# Side-chain swaps in a minibinder against a Clostridium AIG2-like protein

The surface this binder covers is built around a loop bearing a proline, two tyrosines and a lysine. Beside the loop, a helix offers a phenylalanine and another lysine, and glutamates lie nearby. The patch belongs to our target, a gamma-glutamylcyclotransferase AIG2-like domain-containing protein from Clostridium.

Target sequence: MLEKDQIKVFTYGSLREGFFNYNKYLKGKVIKNRPAKVKDFILYHMPYKGYPAVLKGHGEVYGEVMTLSDYNEVMSAVDEMEGFISKGNPSNEYNKDLVEVLYEDGTKELCYSYIYNKEKDINFDKEAILVNSGDWKLYKQYSGIE

Starting minibinder, 70 residues: MSSPAILERNRRAALKTKNALKARAIAKRPFDLMMKDVREAKTPEELEEVLEAGKDQLRDIIAVIERLEQ

Backbone model:
């Protein structure tokens, strides 16, 4: 299938199924959605922005890999929403990078993901909150019963 | 001869200025994204989703700003 040849996207935050940006940008465009994780990344919440960030570090981050229809159109819109301008641009809010994902069956794949650019963020070191589980879905549910 | 009260007042004023600059810098990008989402909502249902997601986000941001302005 032509979909097998695309570089898929690993989502860890508001683009995951059940969250706002999935409904706005991805709903109706997702051919396949697979649970996955990345190693050597850390998940944070940025309450001063109201959305999550992923940075390199010693940890694991859980998310979903999505195979997309209308690939170029969808990825262009997501790039804009994420504030990705161009590779290596210091003005990027998130950098679109290739990351190695690990699926539940033990297989691996290189996918795009949006890695936070904290270089110009003077508040990150003091205000960002470590998400210990590495899982934004669990974090947003944590104030529930369990 | 600086009194303790004058030194404390000056320290608080400097902290308030620093925090106000941080709050202004922080609020711009999230606010721009929310306004884009509002402008792009095409149905009442889409607007409801924007407002519901935005309420949680704004609550967090406002709480941070208020804490920093103390």
């Amino acid at each position: 299938m032509l979909e097998k040849d695309q570089i898929k996207v690993f989502t860890y935050g508001s683009l995951r199924e059940g969250f706002f940006n999935y409904n706005k940008y991805l709903k109706g465009k997702v051919i396949k959605n697979r649970p996955a994780k990345v190693k050597d990344f850390i998940l944070y919440h940025m309450p001063y922005k109201g959305y999550p960030a992923v940075l390199k570090g010693h940890g694991e981050v859980y998310g979903e890999v999505m195979t997309l229809s209308d690939y170029n159109e969808v990825m262009s819109a997501v790039d804009e929403m994420e504030g990705f301008i161009s590779k290596g641009n210091p003005s990027n809010e998130y950098n679109k990078d290739l990351v190695e994902v690990l699926y539940e069956d033990g297989t691996k794949e290189l996918c795009y993901s949006y890695i936070y650019n904290k270089e110009k963020d003077i508040n990150f070191d003091k205000e960002a909150i470590l998400v210990n589980s590495g899982d934004w879905k669990l974090y947003k549910q944590y104030s529930g019963i369990e | 001869m600086s009194s303790p009260a004058i030194l404390e007042r000056n320290r608080r004023a400097a902290l308030k200025t620093k925090n106000a600059l941080k709050a202004r810098a922080i609020a711009k990008r999230p606010f721009d994204l929310m306004m884009k989402d509002v402008r792009e909502a095409k149905t009442p249902e889409e607007l409801e989703e924007v407002l519901e997601a935005g309420k949680d986000q704004l609550r967090d941001i406002i709480a941070v700003i208020e804490r920093l302005e103390q």

Every structure and every effect on binding described here is computed, not measured.

In the starting model, the binder's helix 2 brings Arg29, Asp37 and Glu40 up to opposite charges on the target. Helix 3 runs from target Phe20 across the target's loop at Pro47 to Gly50. All swaps are in the binder, and each mutant is made from and compared with the current lead, initially the starting design.

## Aspartate 37 to asparagine, alanine 53 to glycine

Asn37 with Gly53 greatly weakens predicted binding. In the lead, Asp37 on helix 2 forms a salt bridge with target Lys24, and both it and Ala53 on helix 3 rest against target Phe20. The mutant gives up a charge and a methyl group, but it has no reliable pose, and neither loss can be singled out.

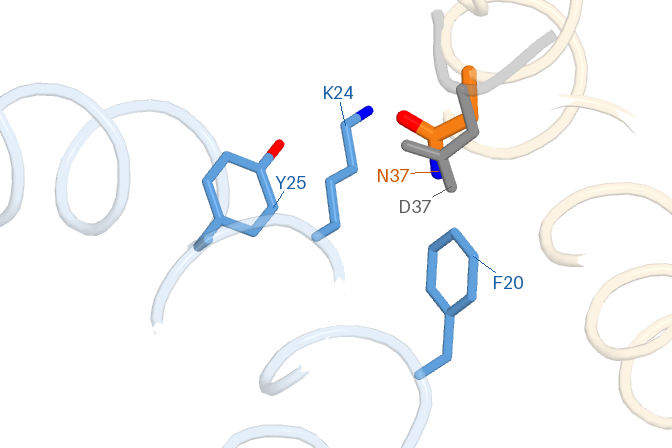
Aspartate 37 to asparagine, overlaid on the lead's pose near target Phe20, Lys24 and Tyr25, with the old side chain gray, the new one orange and target residues blue. The close-ups each come from a single predicted structure, whose polar contacts are dashed; the text counts only contacts that most of the models share.

## Aspartate 37 to asparagine, glycine 54 to glutamine

For Asn37 with Gln54, the prediction is that binding is down. The charge facing target Lys24 goes again, while Gly54 on helix 3 has no stable contact to lose. The mutant cannot be placed with confidence, so the cause stays open.

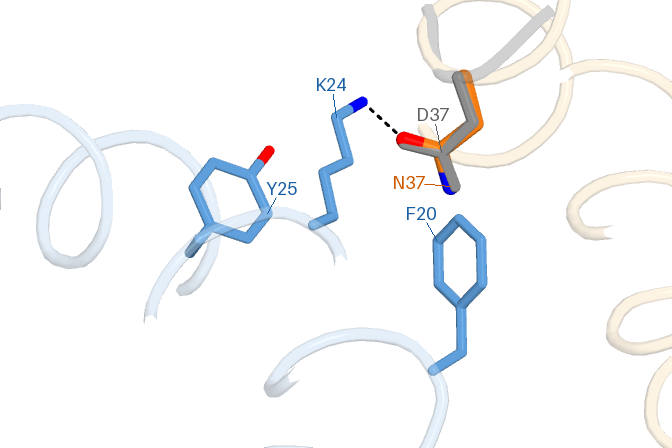
Aspartate 37 to asparagine, with target Phe20, Lys24 and Tyr25.

## Lysine 16 to alanine, alanine 53 to glycine

Computed against the current lead, Ala16 with Gly53 is strongly negative for binding, and no dependable pose emerges. Lys16 on helix 1 makes no lasting target contact, whereas Ala53 touches target Phe20. Glycine trims that contact, but its effect cannot be separated from the helix 1 swap.

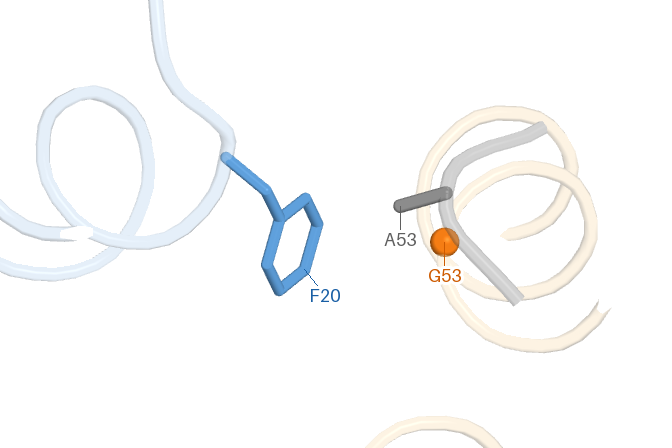
Alanine 53 to glycine, overlaid on the lead's pose beside target Phe20.

## Lysine 36 to serine, glutamate 40 to serine

Serines at 36 and 40 bring a large predicted loss in complex formation. On helix 2, Lys36 hydrogen-bonds to target Tyr25, despite lying near the like charge of target Lys24, and Glu40 pairs with that same lysine. The mutant's pose is uncertain, but serine is probably too short to reach either partner.

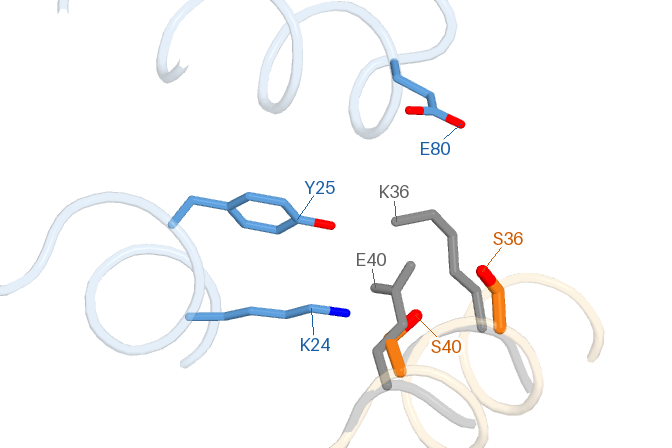
Lysine 36 and glutamate 40 to serine, overlaid on the lead's pose near target Lys24, Tyr25 and Glu80.

## Isoleucine 26 to proline, lysine 36 to aspartate

For Pro26 with Asp36, the predicted outcome is a large loss of affinity. Ile26, in the loop before helix 2, leans on target Tyr48. An acid at 36 might seem to suit target Lys24, but it gives up lysine's reach toward target Tyr25, while proline constrains the loop. No trustworthy pose shows which matters.

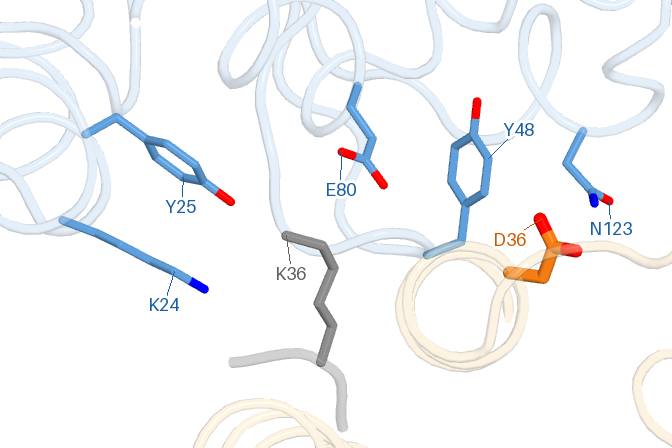
Lysine 36 to aspartate, overlaid on the lead's pose with target Lys24, Tyr25 and Glu80.

## Arginine 29 to isoleucine, isoleucine 61 to leucine

When Ile29 and Leu61 are introduced, the modelled complex is far weaker and its geometry unsettled. Arg29 bridges to target Glu93 and hydrogen-bonds to the backbone of target Met81, neither of which an isoleucine side chain can do. Leucine may also fit less well than Ile61 against target Tyr48 and Lys49.

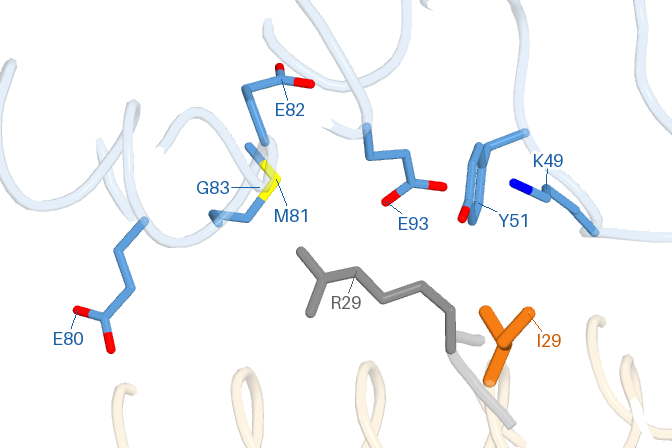
Arginine 29 to isoleucine, overlaid on the lead's pose near target Glu80, Met81 and Glu93.

## Glutamate 40 to glutamine, valine 50 to glutamate

Gln40 with Glu50 sharply weakens predicted binding and leaves no convincing pose. Glutamine cannot keep the salt bridge from Glu40 to target Lys24, and glutamate puts a charge where Val50 meets the ring of target Phe20. Either could be costly, since an acid sheds its water reluctantly against a nonpolar surface.

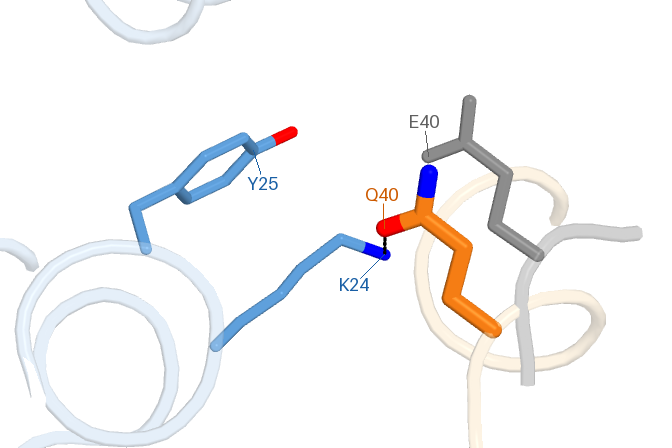
Glutamate 40 to glutamine, with target Lys24 and Tyr25.

## Leucine 33 to phenylalanine, lysine 36 to tyrosine

The call for Phe33 with Tyr36 is that predicted binding is far down. In the lead, Leu33 lies against target Tyr51, and Lys36 reaches target Tyr25. Rings on successive turns of helix 2 may crowd this face, though the mutant is placed too uncertainly to confirm that.

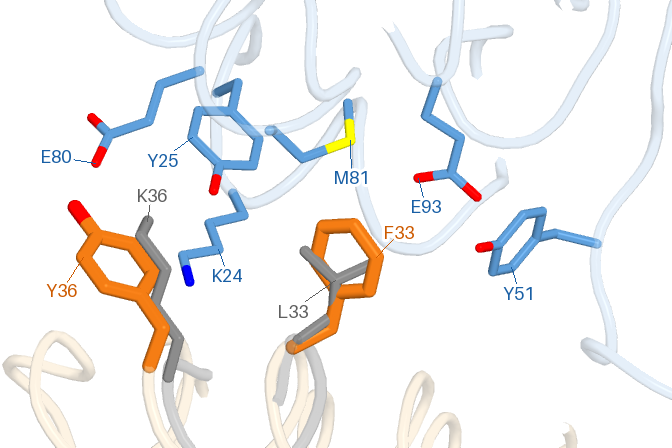
Leucine 33 to phenylalanine and lysine 36 to tyrosine, overlaid on the lead's pose near target Lys24, Tyr25 and Tyr51.

## Alanine 20 to lysine, glycine 54 to glutamine

Computed against the current lead, Lys20 with Gln54 is positive for binding, and both swaps carry forward. Neither position, on helices 1 and 3 respectively, holds a target contact before or after. Elsewhere, binder Lys22 gains a backbone hydrogen bond to target Asn123, binder Ala25 meets target Ile122, and binder Val64 meets target Glu127. That suggests an indirect change in how the binder sits, which I cannot assign to either swap.

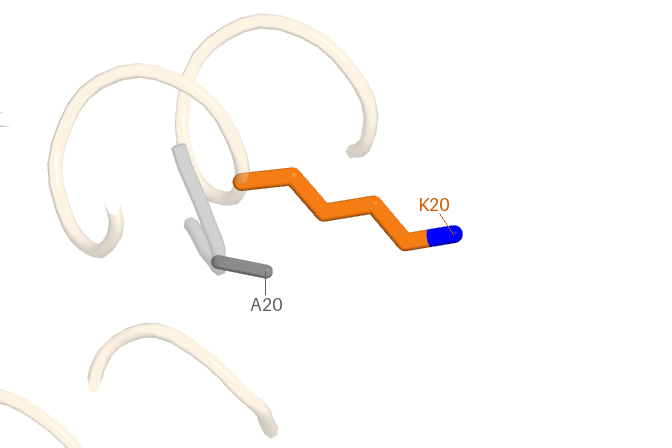
Alanine 20 to lysine, with no target residue near enough to draw.

## Lysine 36 to valine, valine 64 to isoleucine

The predicted consequence of Val36 with Ile64 is a large loss in complex formation, with no secure pose. Valine cannot hydrogen-bond as Lys36 does to target Tyr25, and it is a poorer helix former. Val64 already nestles against target Pro47, Tyr48 and Glu127, where an extra carbon may not fit.

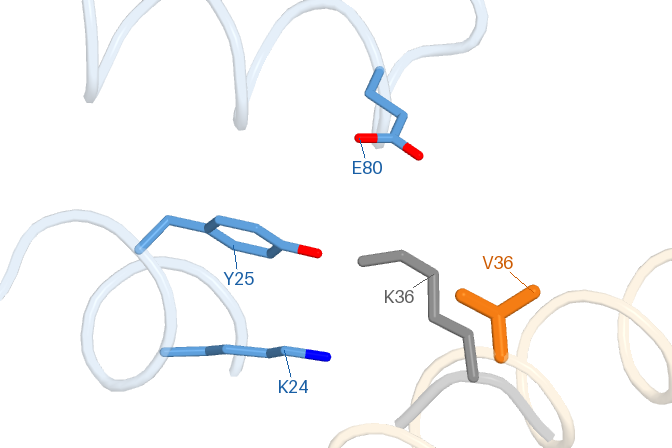
Lysine 36 to valine, overlaid on the lead's pose near target Lys24, Tyr25 and Glu80.

## Lysine 18 to leucine, alanine 53 to glycine

For Leu18 with Gly53, the predicted outcome is a large gain of affinity, and this mutant becomes the current lead. Position 18 on helix 1 has no persistent target contact either way, and Gly53 only grazes target Phe20, where alanine sat against it. Binder Ile26, Ala27 and Asp37 gain packing against target Asn123, Lys49 and Lys24 respectively, while binder Lys22 lets go of target Ile122 and Asn123.

Gly53 also appears in two much poorer mutants above, so its setting seems to matter, whether through Leu18 or the inherited Lys20 and Gln54. The contacts alone do not explain so large a gain.

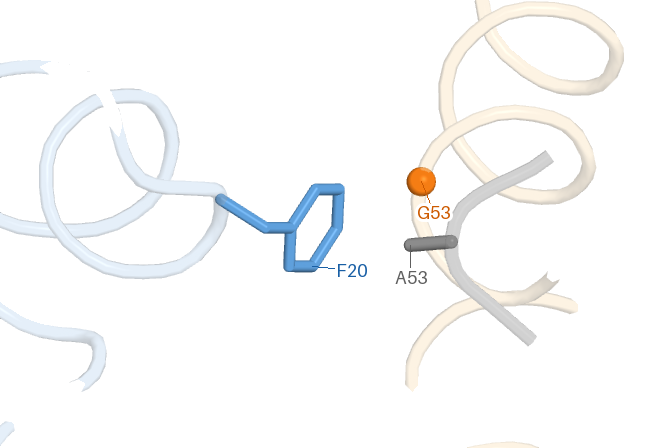
Alanine 53 to glycine, beside target Phe20.

## Isoleucine 6 to threonine, lysine 16 to glutamate

When Thr6 and Glu16 go in, the modelled complex is about as tight as before, and the lead stays. Neither helix 1 position engages the target steadily in either design, which may be why even a charge reversal passes unnoticed.

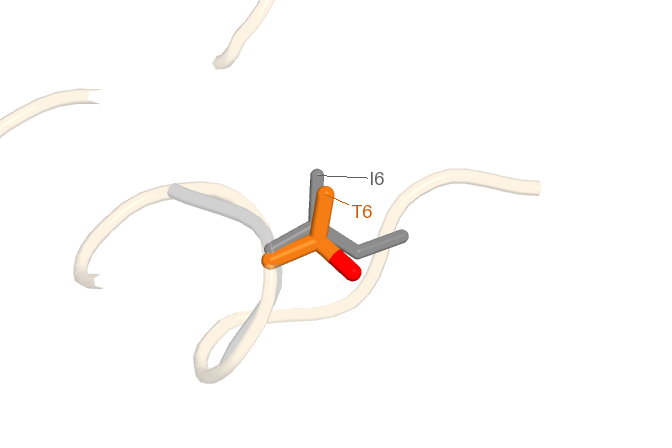
Isoleucine 6 to threonine, with no target residue within drawing range.

## Alanine 27 to aspartate, aspartate 60 to tryptophan

Asp27 with Trp60 leaves predicted binding essentially unchanged, and neither is kept. In the binder's loop, Asp27 adds a salt bridge to target Lys49 and contact with target Tyr48, but approaches the like charge of target Asp121. On helix 3, Trp60 lies against target His45 and Pro47, giving up aspartate's hydrogen bond to that histidine and its salt bridge to target Lys140. Helix 2 contacts shuffle too, and the gains and losses may simply cancel.

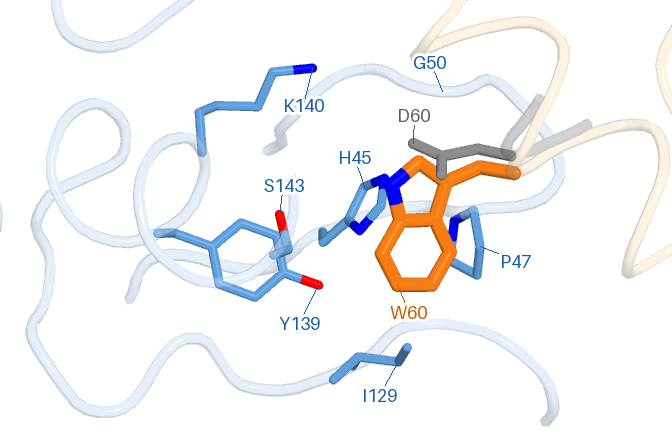
Aspartate 60 to tryptophan, with target His45, Pro47 and Lys140.

## Arginine 29 to proline, glutamine 57 to glutamate

With Pro29 and Glu57, predicted binding is steeply down and the pose unresolved. Proline removes the hydrogen bonds from Arg29 to the backbone of target Glu80 and Met81, along with the salt bridge to target Glu93. Glutamate, for its part, lacks the amide donor that Gln57 presumably offers to the backbone of target Lys49.

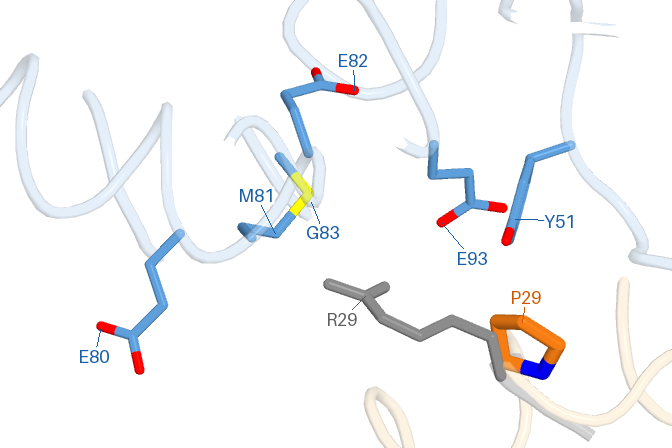
Arginine 29 to proline, overlaid on the lead's pose near target Glu80, Met81 and Glu93.

## Glutamate 49 to arginine, aspartate 56 to proline

Computed against the current lead, Arg49 with Pro56 is roughly flat for binding, so the lead stands. Glu49 only brushes target Phe20, Asp56 pairs with target Lys140, and neither replacement keeps a regular contact. That salt bridge therefore looks dispensable. Proline usually disturbs a helix, and the contacts do not say why helix 3 tolerates it.

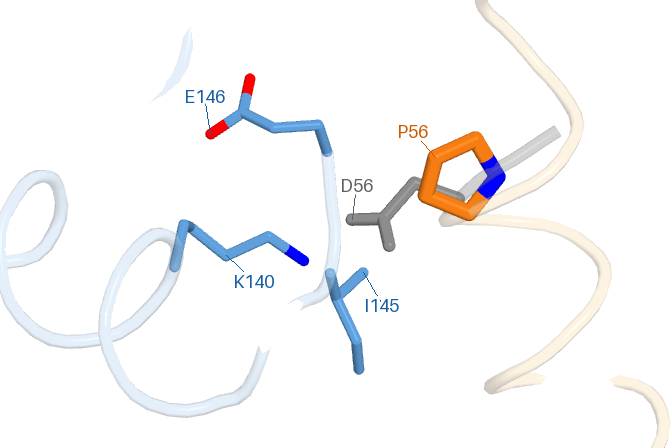
Aspartate 56 to proline, with target Lys140, Ile145 and Glu146.

## Isoleucine 26 to asparagine, proline 30 to glutamine

Asn26 with Gln30 means a large predicted loss in complex formation. In the lead, Ile26 rests on target Tyr48 and Asn123, and Pro30, early in helix 2, on target Lys49 and Tyr51. Polar amides are plausibly poor substitutes for hydrocarbon against those rings, although there is no firm pose to inspect.

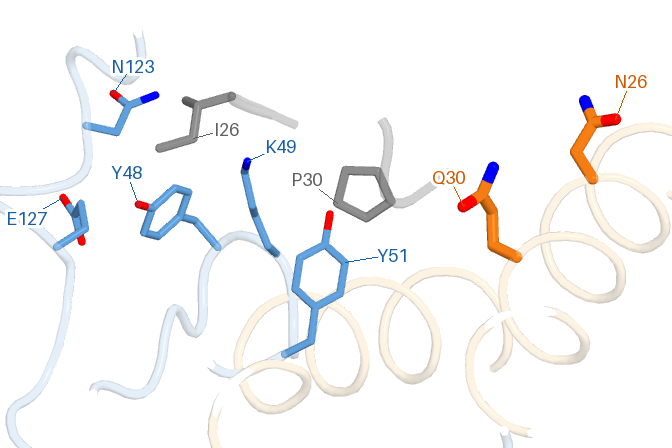
Isoleucine 26 to asparagine and proline 30 to glutamine, overlaid on the lead's pose near target Tyr48, Lys49, Tyr51 and Asn123.

## Aspartate 37 to asparagine, glutamine 57 to aspartate

For Asn37 with Asp57, the prediction is no real change in affinity, and the lead is retained. Asn37 stays against target Phe20 and Lys24, trading the salt bridge for a hydrogen bond, so a charge here appears unnecessary in this background. Asp57 still touches target Gly50 but loses the hydrogen bond to the backbone of target Lys49. Binder Ile61 gains contact with target Gly50, perhaps compensating, while binder Asp56 and Asp60 lose their salt bridges to target Lys140.

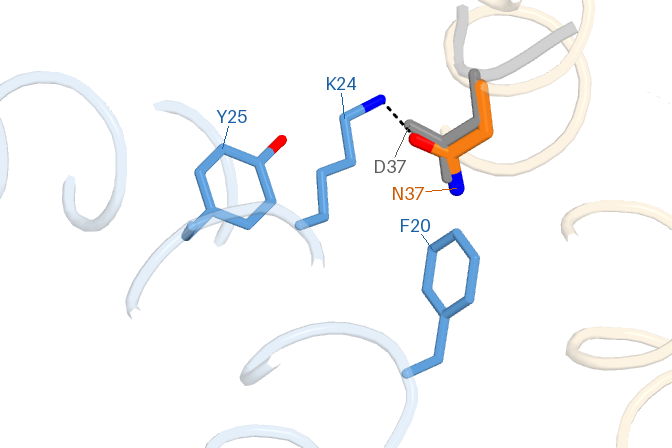
Aspartate 37 to asparagine, beside target Phe20, Lys24 and Tyr25.

## Isoleucine 26 to lysine, isoleucine 61 to tryptophan

When Lys26 and Trp61 are introduced, the modelled complex is far weaker, with no well-defined arrangement. Ile61 lies against target Lys49, close enough to that loop for a main-chain hydrogen bond with target Pro47, and tryptophan could pry the two backbones apart. Lysine meanwhile puts a charge where Ile26 covers target Tyr48.

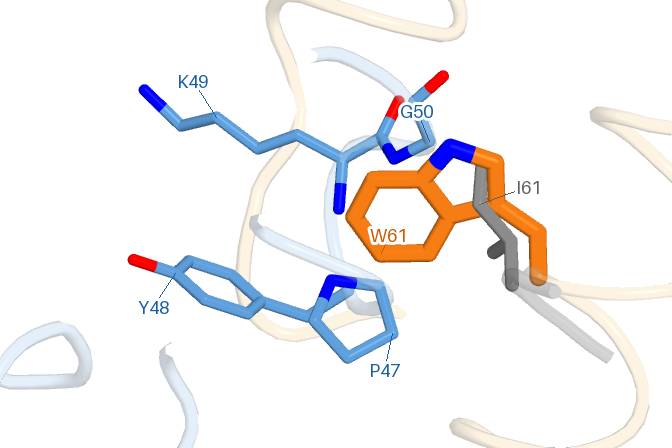
Isoleucine 61 to tryptophan, overlaid on the lead's pose near target Pro47, Tyr48, Lys49 and Gly50.

## Proline 30 to alanine, aspartate 60 to leucine

Ala30 with Leu60 greatly weakens predicted binding, and the pose becomes unreliable. Alanine offers less surface than Pro30 to target Lys49 and Tyr51, and leucine cannot make the polar contacts of Asp60 with target His45 and Lys140. Since the Trp60 mutant loses those without net harm, I suspect position 30, but no mutant isolates it.

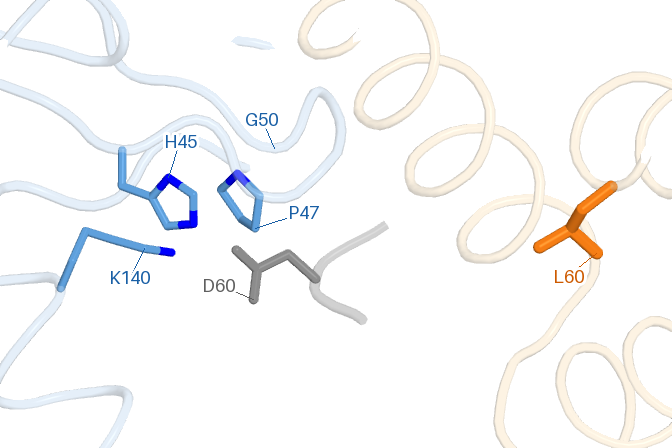
Aspartate 60 to leucine, overlaid on the lead's pose near target His45, Pro47, Gly50 and Lys140.

## The final design and what the target wants

The best design overall combines alanine 20 to lysine and glycine 54 to glutamine with lysine 18 to leucine and alanine 53 to glycine. Its predicted binding is far better than the starting design's, and its interface is confidently modelled.

Final sequence: MSSPAILERNRRAALKTLNKLKARAIAKRPFDLMMKDVREAKTPEELEEVLEGQKDQLRDIIAVIERLEQ

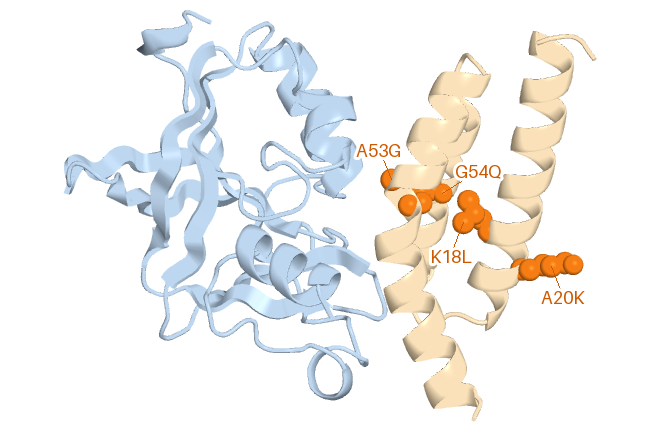
The final complex, with the target pale blue, the binder pale orange and side chains that differ from the start as orange spheres.

None of the retained swaps makes a substantial target contact. The predictions thus favor preserving the main binding face and adjusting residues around it, although swaps always come in pairs here, so any rule for a single position is an inference.

Around the target's loop from Pro47 to Gly50 and the adjoining Tyr51, they favor modestly sized nonpolar side chains: binder Ile26, Pro30, Ile61 and Val64. Binder Val50 does the same job on target Phe20. They also favor arginine at 29, for target Glu93 and the backbone of target Glu80 and Met81, and acids at 37 and 40 facing target Lys24, with asparagine tolerated at 37 in one setting. Binder Lys36 is worth keeping despite its positive neighbor, since every mutant replacing it fares far worse, for reasons the final contacts do not reveal.

The salt bridges to target Lys140 look negotiable, as do binder positions 27, 49 and 57. What the predictions disfavor are combinations that put polar or charged groups at 26, 30 or 50, add bulky rings at 33, 36 or 61, or strip the long charged side chains from 29, 36 and 40.